Researcher: The target is the cyanophage baseplate Pam3 plug gp18 domain-containing protein, or possibly one domain of it: MAILGNIDINTFTKIYEIELSQEPNQSFDMYLGDDSFKFDIRTYAGNQTRINIKANDEVIVNYAPVNTAMVNLNYFSNFKKGAFFFWQNENKIIENPNFENFGNGLKLYYGSF

The starting antibody Fv is: VH: QVQLVQSGAEVKKPGSSVKVSCKASGGTIRDYVISWVRQAPGQGLEWMGWIIPFLDFTNYAQKFQGRVIITADESSNTAYMELNSLKSEDTAVYYCAKQPSDLELYSDSTTEPNEAIWGQGTMVTVSS VL: DIVLTQTPLSLPVSLGDQASISCRSSQSLLHSNGNTYLHWYLQKPGQSPKLLIYKVSNRDSGVPDRFSGSGSGTDFTLKISRVEAEDLGVYFCSQFNLSPPQTFGAGTKLELK

Where does it sit?

Modeller: These structures and outcomes are computed rather than measured, so any effect on binding may be mistaken. Numbering is sequential along each chain. Antibody residues carry HC or LC, for heavy or light chain, and all others belong to the target.

CDR-H3 runs along the target strand from T13 to E17, forming backbone hydrogen bonds. CDR-H2 lies against a largely hydrophobic patch of I9, I15, M70, W87 and Y109. CDR-L3 meets the helical residues I9 and N10, and CDR-H1 reaches E17.

Researcher: What does HC Y106V do? This CDR-H3 tyrosine rests on K14, I15 and Y16, and its backbone pairs with I15 and E17.

Modeller: The predicted effect is positive, and the variant becomes the parent. Valine keeps the I15 backbone bond and the Y16 contact, though the E17 bond goes. Its branched side chain favors an extended backbone, which may suit pairing with a strand.

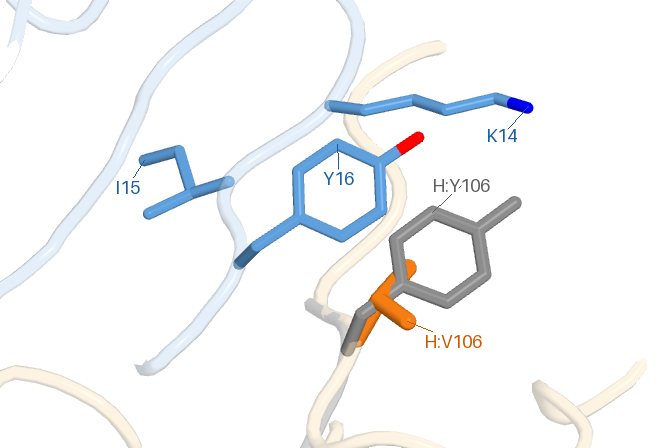
HC Y106V beside target K14, I15 and Y16, with the old side chain gray, the new one orange and target residues blue. Here and below, any dashes link polar atoms that lie close in one sampled model; a bond that most other predictions lack is treated as absent in the text.

Researcher: How about HC T28S, at a CDR-H1 threonine with no stable target contact?

Modeller: It scores level with the parent and is not kept. Serine makes no lasting contact either, so the missing methyl group probably has no role at the interface.

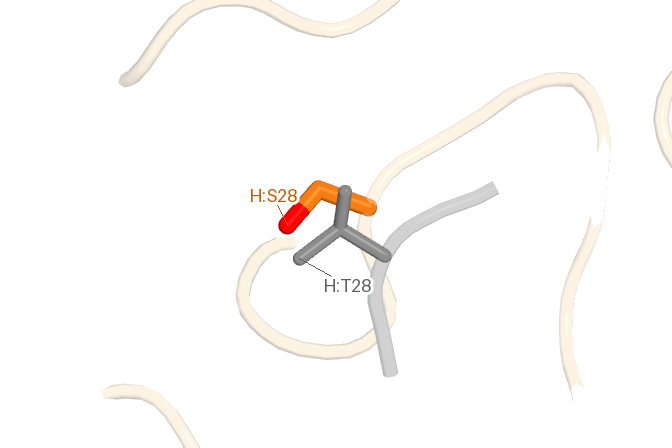
HC T28S, with no target residue near enough to show.

Researcher: HC D56V replaces a CDR-H2 aspartate that leans on N89. What happens?

Modeller: Predicted binding is essentially unchanged, so the aspartate stays. Valine leans on N89 too, suggesting that this contact needs no negative charge.

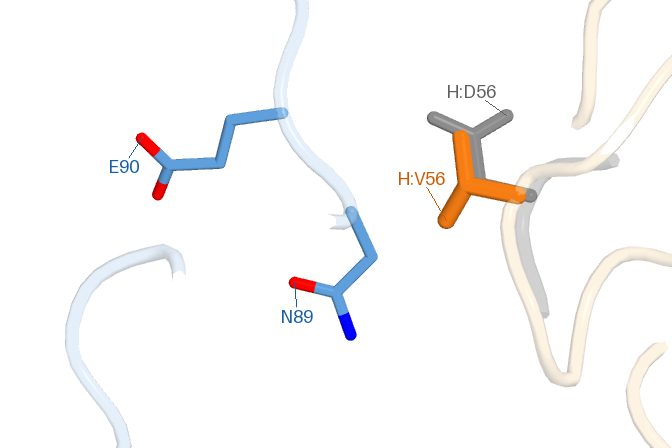
HC D56V with target N89 and E90.

Researcher: And HC L103G? That CDR-H3 leucine lies across F12, T13, K14 and I15.

Modeller: It is expected to reduce affinity sharply and is dropped. The variant has no reliable placement on the target, so its contacts cannot be described. Glycine removes the side chain and makes the backbone more flexible, which plausibly costs the loop both an anchor and its shape.

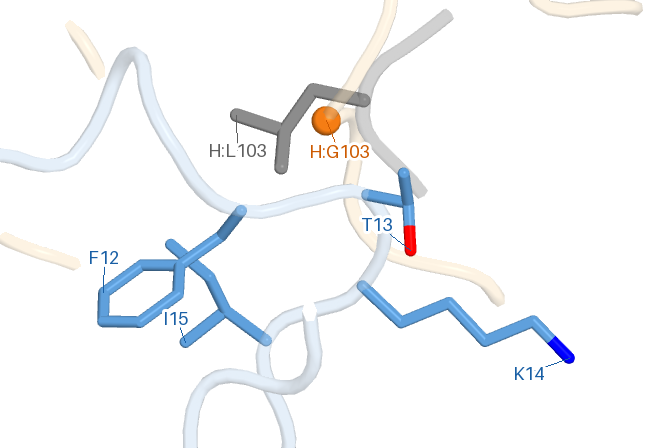
HC L103G overlaid on the parent's pose, with target F12, T13, K14 and I15.

Researcher: In CDR-H2, HC L55 touches I15 and Y109 and makes a backbone hydrogen bond to W87. How does HC L55A fare?

Modeller: It scores far below the parent, so leucine remains. Alanine holds the W87 bond and still touches Y109, but no longer reaches I15. Neighboring HC F54 also loses its Y16 contact and its backbone bond to Y109. Leucine's bulk seems to fill the hydrophobic patch and keep the loop seated.

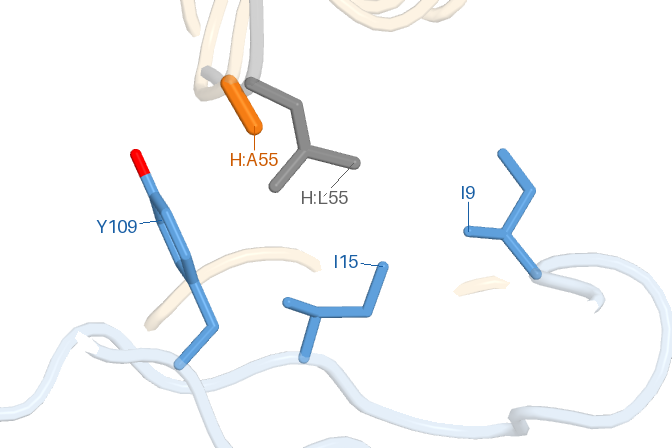
HC L55A with target I9, I15 and Y109.

Researcher: HC R30D reverses a charge in CDR-H1, where arginine forms a salt bridge with E17 and lies near the positive K107. What is the result?

Modeller: The predicted effect is neutral, and the parent stands. Aspartate finds no persistent partner. Losing the attraction to E17 may be offset by relieving the repulsion from K107, or both may simply contribute little.

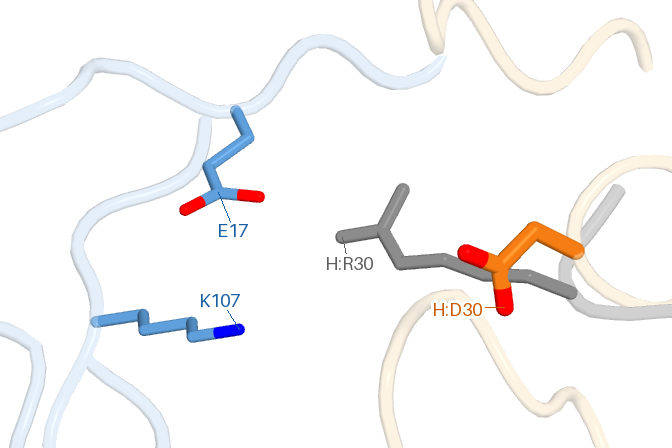
HC R30D with target E17 and K107.

Researcher: What about HC F54L? The CDR-H2 phenylalanine covers I15, Y16, E17 and Y109, and its backbone bonds to Y109.

Modeller: The variant scores about the same as the parent and is set aside. Leucine keeps only the I15 contact and the backbone bond. Those may be what matters here, with the ring's wider reach adding little.

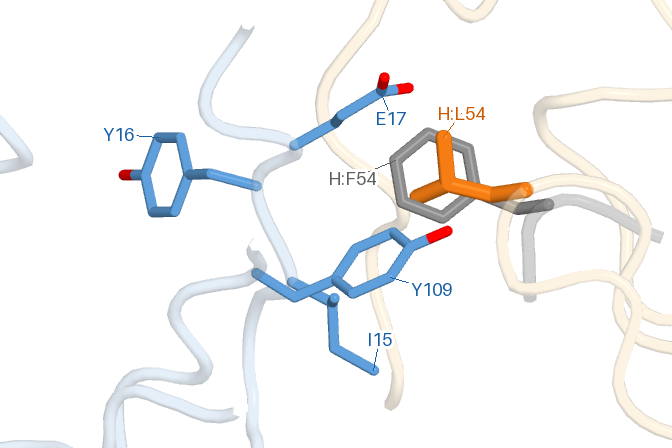
HC F54L with target I15, Y16, E17 and Y109.

Researcher: HC E104, in CDR-H3, pairs its backbone with T13 and I15 and rests against K14. What does HC E104I do?

Modeller: No real change in affinity is expected, and glutamate stays. Isoleucine preserves both bonds and the K14 contact. Despite the nearby lysine, the position appears to work through its backbone more than its charge.

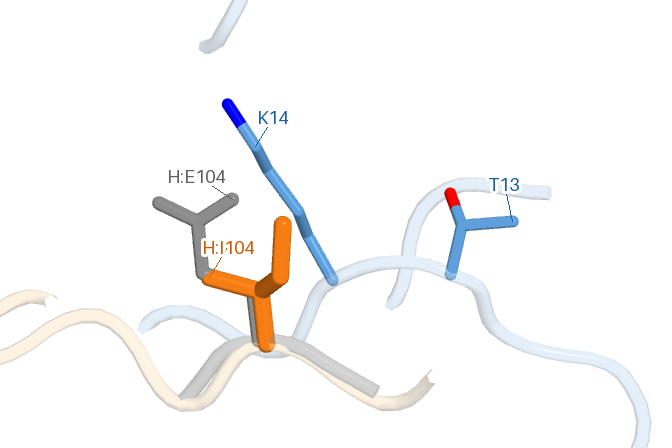
HC E104I with target T13 and K14.

Researcher: In CDR-L3, the backbone of LC S99 hydrogen-bonds to N10. How does LC S99I compare?

Modeller: Predicted binding holds steady, and the mutation is not adopted. Isoleucine nestles against N10, but the hydrogen bond disappears, so one modest interaction may be replacing another.

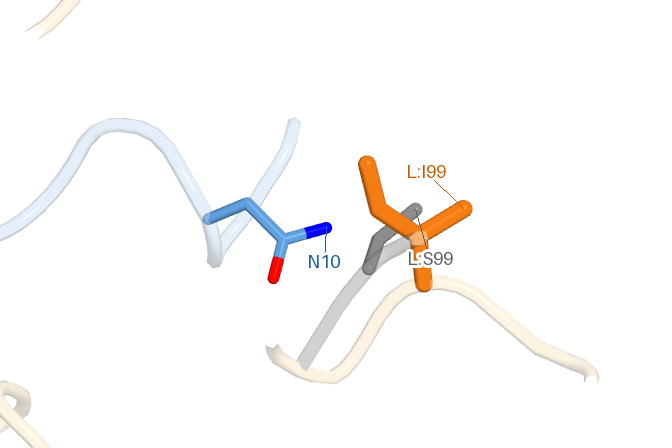
LC S99I with target N10.

Researcher: One variant combines HC F57L, HC L105F and LC D60A. HC F57 in CDR-H2 sits on I9, M70 and W87, HC L105 in CDR-H3 touches I15, and LC D60 in CDR-L2 has no regular target contact. What do they do?

Modeller: Together they are expected to enhance affinity, and all three pass into the new parent. HC L57 keeps M70 and W87, leaves I9, and reaches A2 and L4. HC F105 still touches I15, while LC A60 stays out of contact. HC D56 also gains a backbone bond to W87. The hydrophobic surfaces may fit together better, but no single mutation can be given the credit.

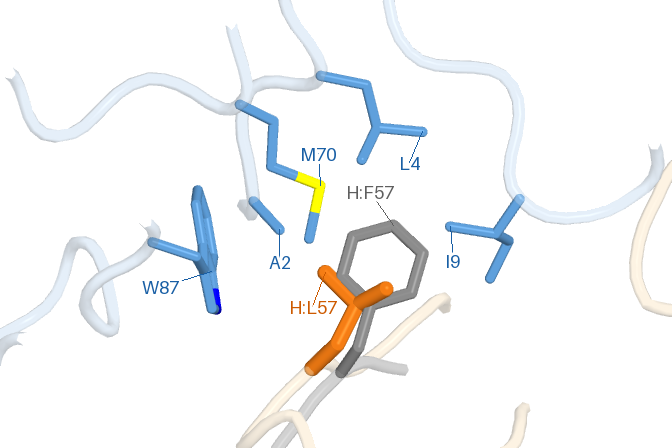
HC F57L with target A2, L4, I9, M70 and W87.

Researcher: What of LC N97T, where the CDR-L3 asparagine makes a backbone hydrogen bond to N10?

Modeller: It scores on a par with the parent, which is retained. Threonine makes the same bond, as one might expect when the main chain supplies it. The bond from HC D56 to W87 is lost at no apparent cost.

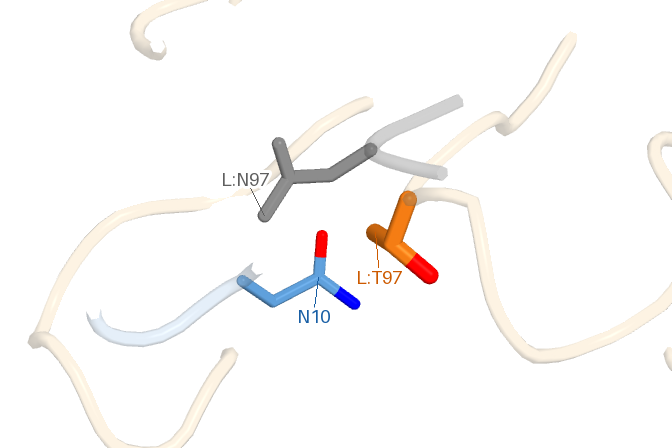
LC N97T with target N10.

Researcher: In this parent, HC L55 contacts I9, I15 and Y109 and still has its backbone bond to W87. What happens with HC L55R?

Modeller: Predicted binding is much weaker, and the mutation is discarded. No dependable bound arrangement emerges. A long, charged side chain is probably hard to accommodate among these nonpolar neighbors. Taken with the alanine variant, this suggests the position needs both bulk and hydrophobic character.

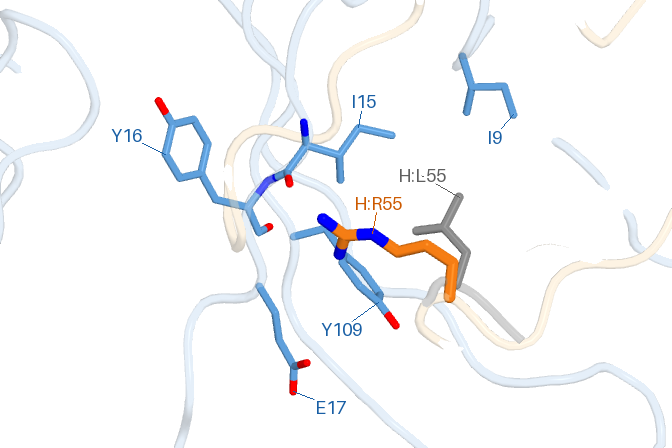
HC L55R overlaid on the parent's pose, with target I9, I15, Y16, E17 and Y109.

Researcher: And HC E104V? The glutamate still touches K14 and pairs with the T13 and I15 backbone.

Modeller: The predicted effect is negligible, so the parent is unchanged. Valine loses the K14 contact, and the HC D56 bond to W87 goes too, but both strand bonds survive. As with isoleucine, backbone pairing seems to be enough.

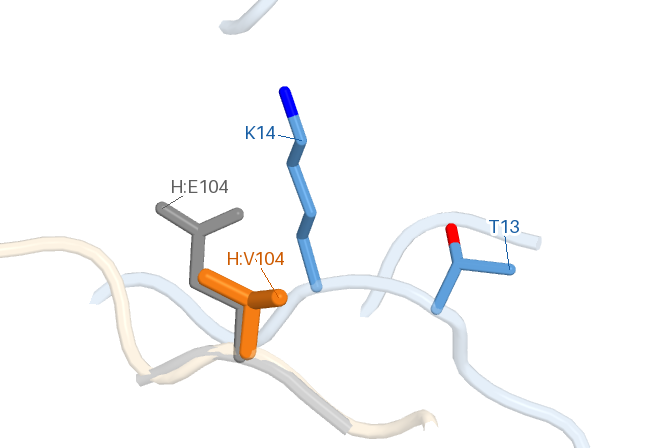
HC E104V with target T13 and K14.

Researcher: What does HC P113L do? This CDR-H3 proline has no sustained contact with the target.

Modeller: The variant scores above the parent and takes its place. Leucine makes no lasting target contact either, so the contacts do not explain the gain. Removing proline's backbone constraint might help the loop settle, but that is conjecture.

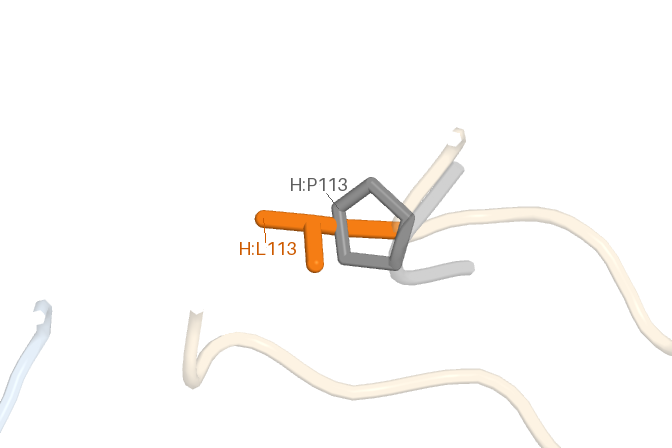
HC P113L, with no target residue within drawing range.

Researcher: Which design is best overall?

Modeller: The one carrying HC F57L, HC L105F, HC Y106V, HC P113L and LC D60A: VH: QVQLVQSGAEVKKPGSSVKVSCKASGGTIRDYVISWVRQAPGQGLEWMGWIIPFLDLTNYAQKFQGRVIITADESSNTAYMELNSLKSEDTAVYYCAKQPSDLEFVSDSTTELNEAIWGQGTMVTVSS VL: DIVLTQTPLSLPVSLGDQASISCRSSQSLLHSNGNTYLHWYLQKPGQSPKLLIYKVSNRASGVPDRFSGSGSGTDFTLKISRVEAEDLGVYFCSQFNLSPPQTFGAGTKLELK

Its predicted binding is much stronger than the starting antibody's, and its interface is modelled with confidence. Here HC L57 rests on M70 and W87, HC D56 makes a backbone bond to N89, and HC N59 hydrogen-bonds to the backbone of M1.

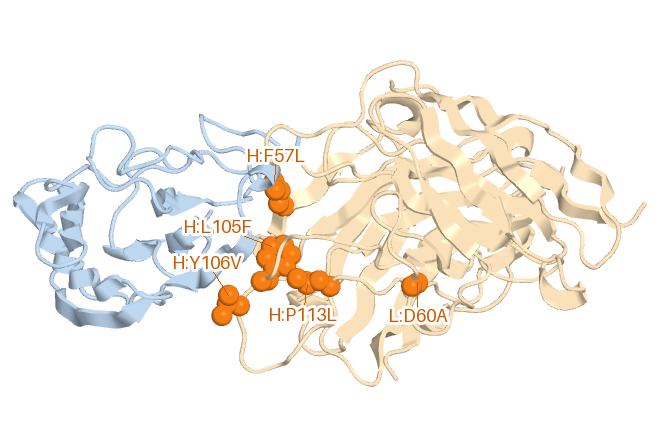
The whole final complex, with the target pale blue, the antibody pale orange and side chains that differ from the start as orange spheres.

Researcher: So what does this target want from a binder?

Modeller: The predictions favor two substantial hydrophobic anchors: leucine at HC 55 against I9, I15 and Y109, and leucine at HC 103 across F12 to I15. They also favor CDR-H3 backbone pairing with T13 and I15, with valine preferred over tyrosine at HC 106, while HC 104 accepts an acidic or a branched nonpolar side chain.

Nonpolar residues at HC 54, HC 57 and HC 105 complete the packing, although the preference for HC L57 and HC F105 is seen only as a set with LC A60. Outside the contact surface, leucine is favored over proline at HC 113. The charges at HC 30 and HC 56 and the CDR-L3 side chains facing N10 appear more forgiving. What the predictions warn against is cutting back either anchor or putting a charged residue such as arginine into the hydrophobic patch at HC 55.